# A nanobody interface with the SCP domain-containing protein of Haemonchus placei

The target is an SCP domain-containing protein from Haemonchus placei, possibly a single domain of it: MYTNDLVWSDEWAKKALDWAKSPEYSENVDPDLVVAGRRLIDNASDKPVWKKILDVLEDQFDEAEAELESLPPGTVYGCSGYMGTRNTKDDYVTAVCLYEKQ

The starting binder is a nanobody of 114 residues: QVQLVESGGGLVQVGGSLRLSCVVSGSNFSRKEVGWYRQAPGKRREMVADIYPNGLTFYAGSVKGRFTISRDNAKKTSYLQMNNVKPEDTGVYYCRLVAGRKYWGQGTQVTVSS

In silico complex, binder last:
């Protein structure tokens, strides 16, 4: 079973972006597997956004390794990251991947 | 097997307070997002509050400033403190865990009376 047997879906990437923006949008989707994380941004950090997103996902992929390896070939998926400030002083990075078995 | 058990629901007067609890078993709770949703009769279930492992929270606009979500990772429990409750807060409150997929508890009824 290879990870490159998974099929990227722009539709699922859009759903992942919505989920990453706020948990309120997660009720509108029903994936077979969610890999997601969110971290507060250290204002002193000089890391590029893509590295901050990758850091969030790496921990979550490690935790979900068994589930990810069990996905059948042809599973569609999409991932997105969202970096934002809610109407508060907190900055955060959220990364979400959503998977749907066919 | 993941299980979520809500408790603390009941009858509360307008302006009163109530604290809901959700005990989670069968999952590594400390690393998972947990939230509270509610469903009023005839309405869709809606997000009330959500809390991430690192303590970052979200609230629906209708409850912001009145409700507080918290978690105790040692007890594998999420709490929803409901203050200054209003009639529109009446509904079944569900705990949700995101652990690979979405897991739901059975719900606990909250009824706000005048």
């Amino acid at each position: 079973m290879y990870t490159n047997d998974l099929v990227w879906s722009d539709e699922w990437a859009k759903k992942a972006l919505d989920w990453a923006k706020s948990p309120e949008y997660s009720e509108n989707v029903d994936p077979d597997l969610v890999v997601a994380g969110r971290r507060l941004i250290d204002n002193a950090s000089d890391k590029p956004v893509w590295k901050k997103i990758l850091d969030v996902l790496e921990d979550q992929f490690d935790e979900a390794e068994a589930e990810l390896e069990s996905l059948p070939p042809g599973t569609v998926y999409g991932c997105s990251g969202y970096m934002g400030t809610r109407n508060t002083k907190d900055d955060y990075v959220t990364a979400v991947c959503l998977y749907e078995k066919q | 097997q993941v299980q979520l058990v809500e408790s603390g629901g009941g009858l509360v007067q307008v302006g009163g307070s109530l604290r809901l609890s959700c005990v989670v078993s069968g999952s590594n709770f400390s690393r998972k997002e947990v939230g509270w949703y509610r469903q009023a009769p005839g309405k869709r279930r809606e997000m009330v509050a959500d809390i991430y492992p690192n303590g970052l929270t979200f609230y629906a606009g209708s409850v912001k400033g009145r409700f507080t979500i918290s978690r105790d990772n040692a007890k594998k429990t999420s709490y929803l403190q409901m203050n200054n409750v209003k009639p529109e807060d009446t509904g079944v409150y569900y705990c949700r865990l995101v652990a690979g997929r979405k897991y739901w508890g059975q719900g606990t009824q909250v009824t706000v009376s005048s």

The site spans the target's helical residues Trp19, Pro23, Ser26, Glu27 and Glu63, and strand residues including Val34, Arg38 and Leu40. Numbering is sequential along each chain and follows no antibody scheme. All structures and outcomes come from comparing computer models, and none is measured. Substitutions are always in the binder, and each variant is compared with its parent, the best design so far.

## The CDR loops against the target's helices and strands

R96H + G100L ranks far lower than the starting design. In the parent, Arg96 hydrogen-bonds to target Ser26, and Gly100 pairs its backbone with target Val34. The variant has no reliable modelled pose. Histidine may be too short to replace arginine, but the two CDR3 effects cannot be separated.

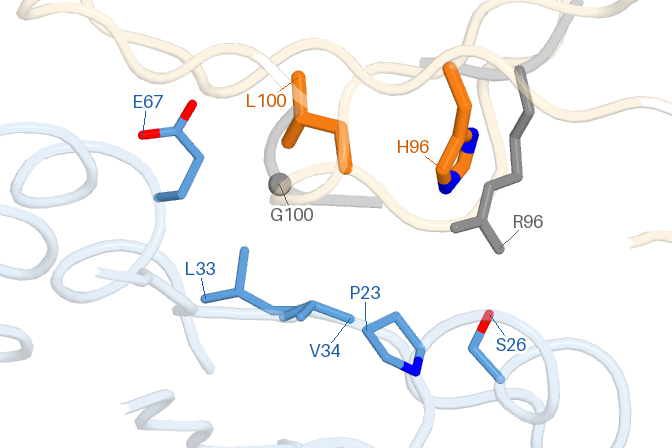
R96H + G100L near target Ser26 and Val34, with old side chains gray, new ones orange and target residues blue. These views use one predicted model apiece and draw its polar contacts as dashes; the discussion ignores those that don't recur across predictions.

Y52G + F58M ranks lower. The parent's Tyr52 lies against target Arg38, and Phe58 against target Ser22, Pro23 and Arg38. Removing both rings probably strips CDR2 of useful packing surface, although the new placement is too uncertain to confirm this.

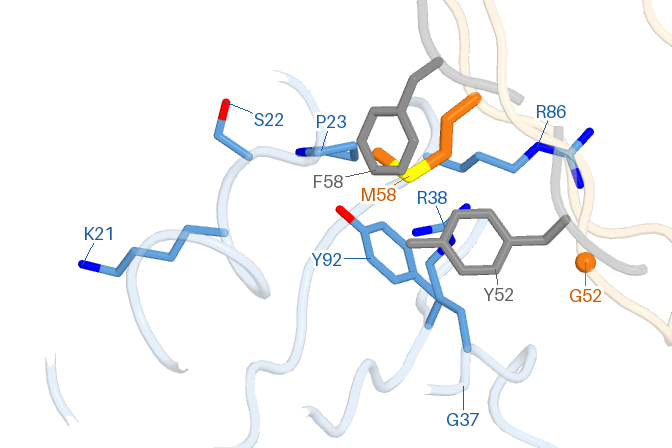
Y52G + F58M beside target Pro23 and Arg38.

R31K + N54D is predicted to bind far better and becomes the parent. Arg31 forms a salt bridge with target Glu63, which Lys31 only grazes. Asp54 trades the asparagine's hydrogen bond to the backbone of target Arg38 for one to the backbone of Leu40, and also packs against that leucine. An acid plausibly suits this arginine-rich strand, but neither substitution is tested alone.

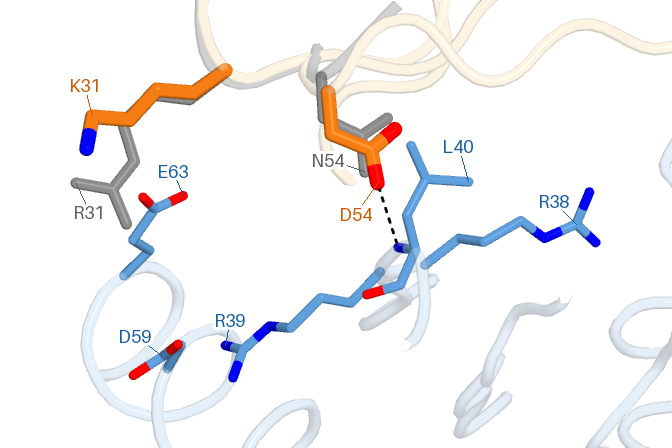
R31K + N54D with target Arg38, Arg39, Leu40 and Glu63.

With G100F + R101G, the design ranks far lower and cannot be placed with confidence. The parent's Gly100 bonds to the backbone of target Val34, while Arg101 has no steady contact. A glycine at 101 might loosen CDR3, but the contacts leave the cause open.

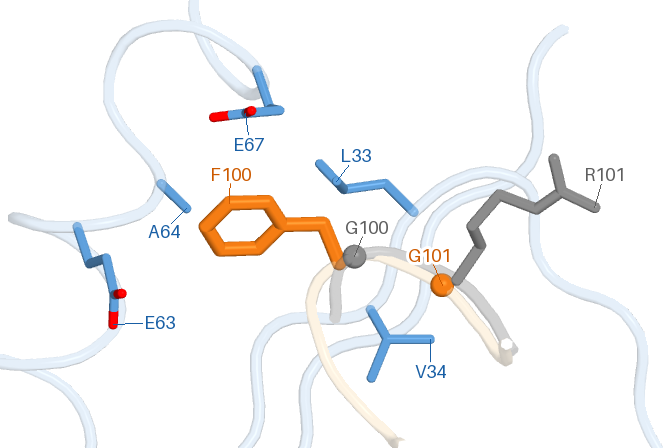
G100F + R101G near target Leu33, Val34 and Ala64.

Predicted binding is far worse for D50E + F58Q. In the parent, Asp50 and Phe58 both rest on target Pro23, and Phe58 also meets target Tyr92. No dependable pose emerges. A flexible, polar glutamine is probably a poor replacement for a ring between these cyclic side chains, and the longer acid may add crowding.

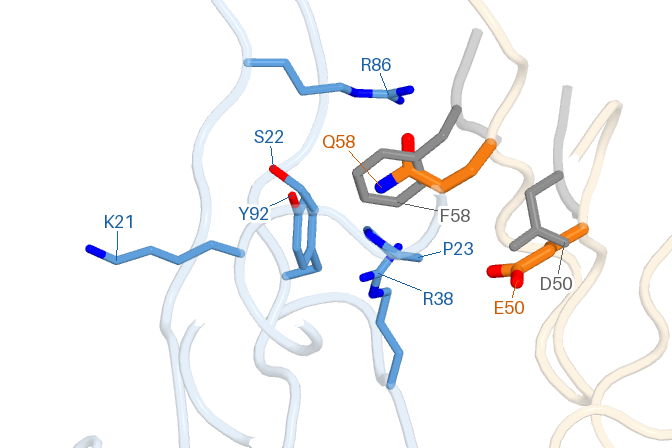
D50E + F58Q near target Pro23 and Tyr92.

D54N + K102T ranks far lower, with no settled pose. It reverses the substitution facing target Leu40 and removes Lys102, which packs on target Trp19, hydrogen-bonds to the backbone of Ser26 and Val29, and pairs with Glu27. Threonine has neither the reach nor the charge for that role, although the reversal may also contribute.

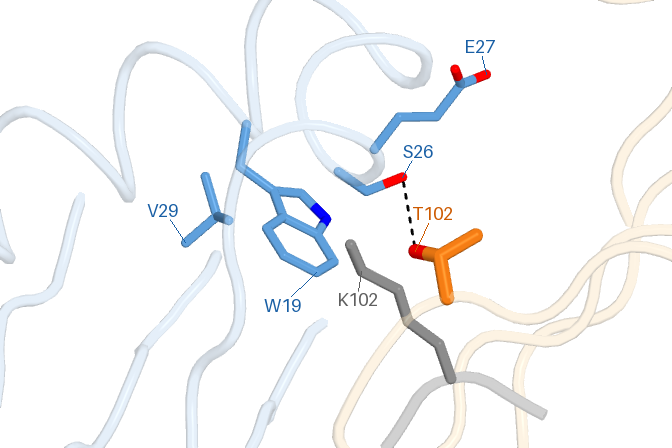
K102T with target Trp19, Ser26, Glu27 and Val29.

R96W + G100D is predicted to bind far worse, and its position on the target is uncertain. The parent's Arg96 engages target Ser26 and Glu27, and tryptophan cannot reproduce the salt bridge. Aspartate at 100, where glycine bonds to target Val34, may also be repelled by nearby target acids.

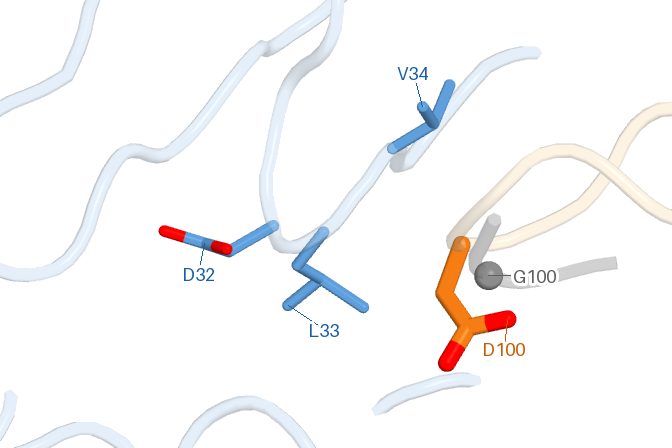
G100D near target Asp32, Leu33 and Val34, with the variant laid onto the parent's pose.

## CDR2 and its neighbours around target Arg38

Y52E + T57W ranks higher, and both substitutions are carried forward. Glu52 keeps the tyrosine's packing on target Arg38 and adds a salt bridge. Where Thr57 makes no steady contact, Trp57 lies against target Arg86 and hydrogen-bonds to it through its own backbone. Binder Glu33 also pairs with Arg38, and binder Lys31 settles against target Glu63. Complementary charge and a broad ring both suit arginine, so either substitution could contribute.

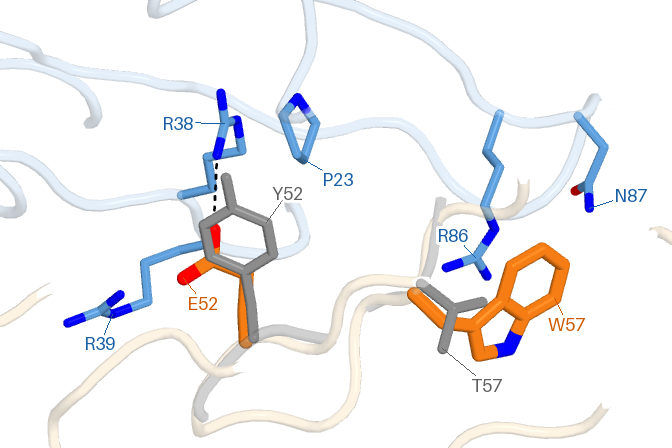
Y52E + T57W with target Arg38, Arg39 and Arg86.

N28Y + F58V + G100F ranks far lower. Phe100 keeps the backbone bond to target Val34 and adds packing on Leu33, Glu63, Ala64 and Glu67, while position 28 merely shifts a glancing contact from target Glu63 to Glu67. Val58, however, only skims the surface around target Pro23 and Arg38 that phenylalanine covers. The salt bridge from binder Glu33 and the backbone bond from binder Asp54 to target Leu40 also disappear, suggesting that losses around CDR2 outweigh the new packing.

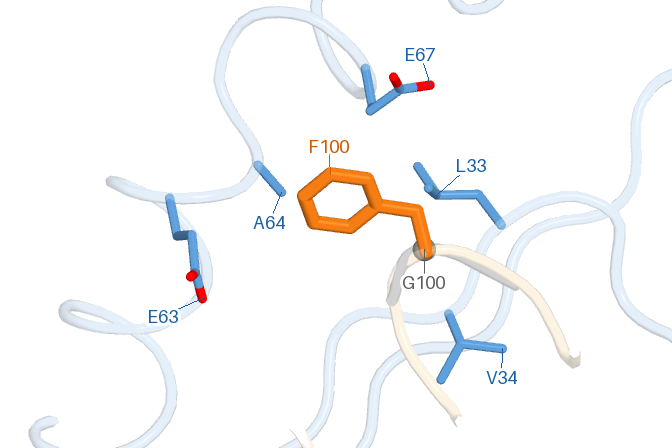
G100F among target Leu33, Val34, Glu63, Ala64 and Glu67.

For K32L + E52L, predicted binding is far worse. Leu32 gives up the lysine's salt bridge with target Glu63 and just brushes Gln60. Leu52 still packs on target Arg38 but cannot pair with its charge. Binder Asp50 forms a new salt bridge to that arginine, which apparently does not compensate.

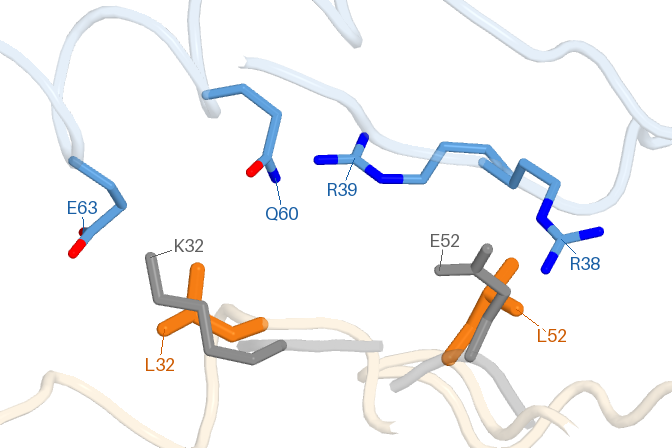
K32L + E52L with target Arg38, Gln60 and Glu63.

L56I + F58W ranks far lower. Leu56 touches target Arg38, Leu40, Arg86 and Tyr92, whereas Ile56 retains only Leu40 and Arg86. Trp58 meets the same residues as phenylalanine, yet the salt bridge between binder Arg96 and target Glu27 is lost. Isoleucine's branching or tryptophan's bulk may shift the whole binder.

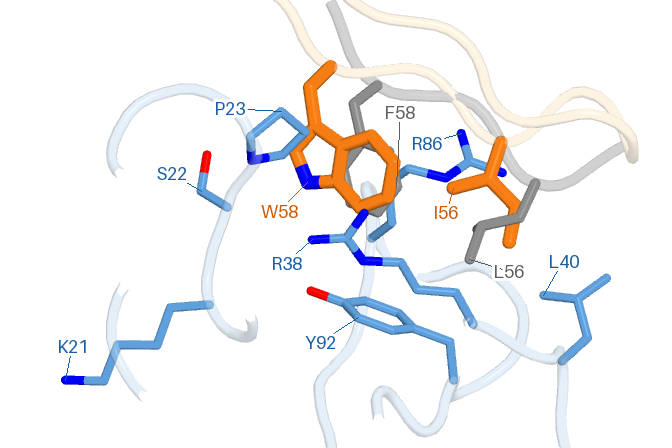
L56I + F58W with target Pro23, Arg38, Leu40, Arg86 and Tyr92.

L56M + F58Y + G100A is predicted to bind far worse and yields no trustworthy pose. The parent's Leu56 and Phe58 share target Arg38 and Tyr92, and Gly100 bonds to target Val34. These modest substitutions may disturb a close fit, but the old contacts do not reveal which matters.

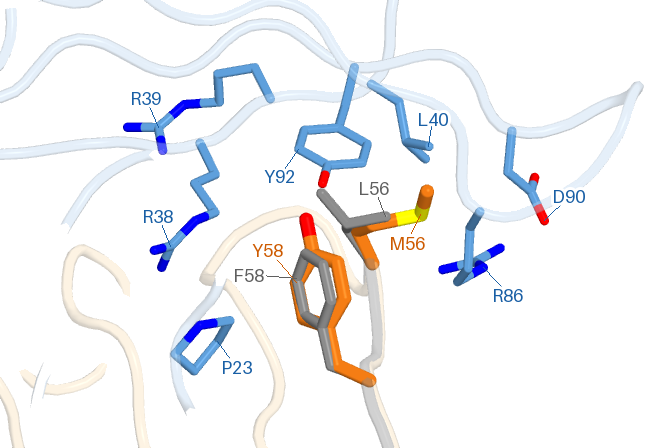
L56M + F58Y near target Pro23, Leu40 and Tyr92, with the variant laid onto the parent's pose.

## CDR3 and the surface around target Val34 and Glu63

K32H + V98M + G100F ranks higher and becomes the parent. His32 forfeits the salt bridge to target Glu63 and lightly touches Gln60, while Met98 covers target Trp19 and Val34 as valine does. Phe100 preserves the backbone bond to Val34 and fills the space against target Leu33, Glu63, Ala64 and Glu67. This packing is a plausible source of the gain, though it is not isolated. It also suggests that the earlier Phe100 variants suffer from their accompanying substitutions.

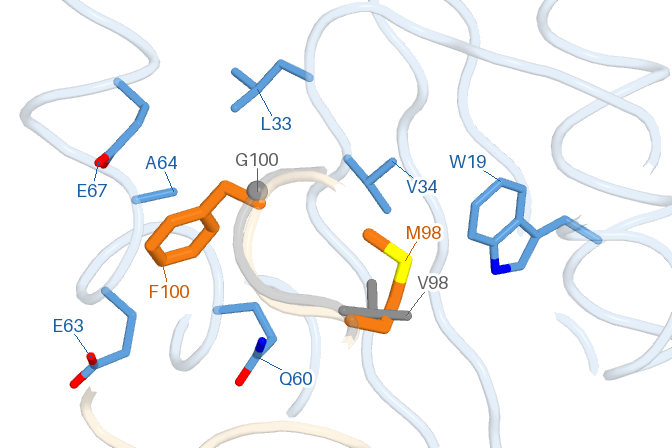
V98M + G100F with target Trp19, Leu33, Val34, Ala64 and Glu67.

K31A + R96N ranks far lower, and the model finds no convincing pose. The parent's Lys31 rests on target Glu63, and Arg96 bonds to target Ser26 and Glu27. Shortening both side chains removes positive charge facing acidic helices, which probably weakens the predicted binding.

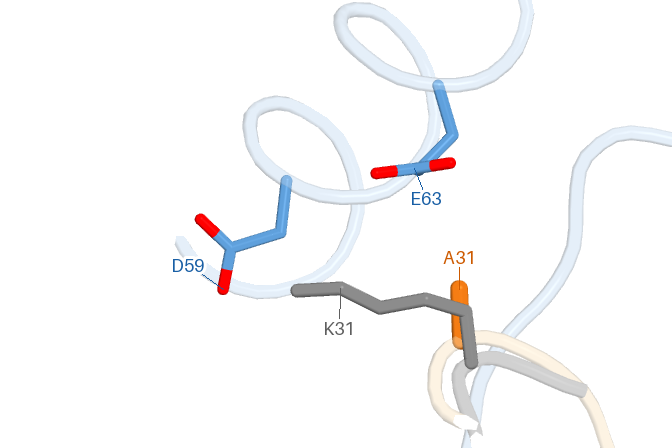
K31A near target Asp59 and Glu63.

G55A + F100L ranks about level with the parent and is not carried forward. Ala55 loses the glycine's faint contact with target Arg86. Leu100 no longer packs on target Glu63 but keeps Leu33, Ala64, Glu67 and the backbone bond to Val34, while binder His32 gains a hydrogen bond to Glu63. An aromatic ring therefore seems dispensable at 100.

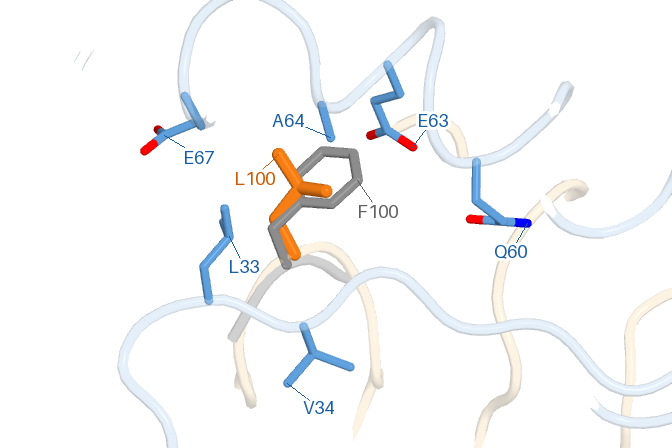
F100L with target Leu33, Val34, Glu63, Ala64 and Glu67.

D54E + F100Y is predicted to bind worse. Glu54 gains a salt bridge with target Arg39 but loses the aspartate's packing and its bond to the backbone of target Leu40, and binder Glu52 and Pro53 disengage from Arg39. Tyr100 keeps the same contacts as the level-ranking leucine. The longer acid is thus the likelier cause, although the tyrosine hydroxyl is not excluded.

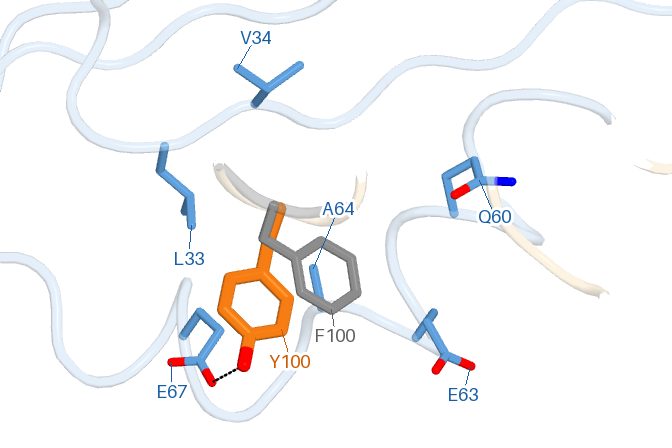
F100Y with target Leu33, Val34, Glu63, Ala64 and Glu67.

## The assembled interface

The best design carries R31K + K32H + Y52E + N54D + T57W + V98M + G100F. It ranks far higher than the start, and its interface is modelled with confidence.

Its sequence is: QVQLVESGGGLVQVGGSLRLSCVVSGSNFSKHEVGWYRQAPGKRREMVADIEPDGLWFYAGSVKGRFTISRDNAKKTSYLQMNNVKPEDTGVYYCRLMAFRKYWGQGTQVTVSS

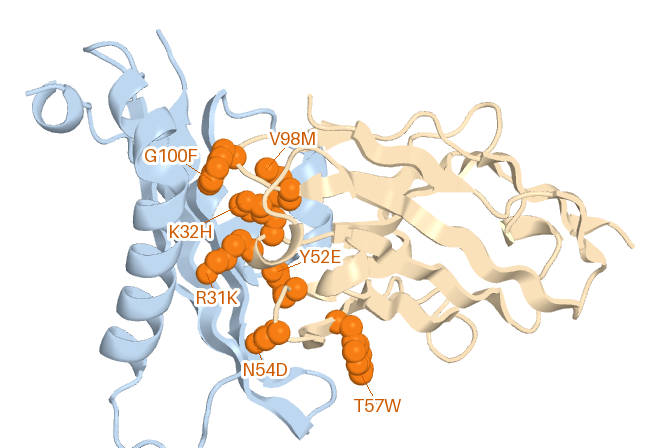
The final complex, with the target pale blue, the binder pale orange and side chains that differ from the start as orange spheres.

Because the substitutions come in groups, preferences at single positions remain inferences. Against the target's basic strand, the predictions favor acids at binder positions 33, 52 and 54, with the short aspartate at 54 bonding to the backbone of Leu40. Beside them, they favor binder Leu56 and Phe58 over the target surface formed by Pro23, Arg38, Leu40 and Tyr92, and binder Trp57 against target Arg86.

Around target Ser26 and Glu27, the predictions favor long, positive side chains, as in binder Arg96 and Lys102. They also favor hydrophobic residues at binder 98, against target Trp19, and at 100, where phenylalanine or leucine covers target Leu33 and Ala64 while the backbone pairs with Val34. The changes to avoid are those recurring in lower-ranked variants: replacing binder Arg96, altering Phe58 or Leu56 even conservatively, and stripping charge from the residues that face the target's arginines and Glu27.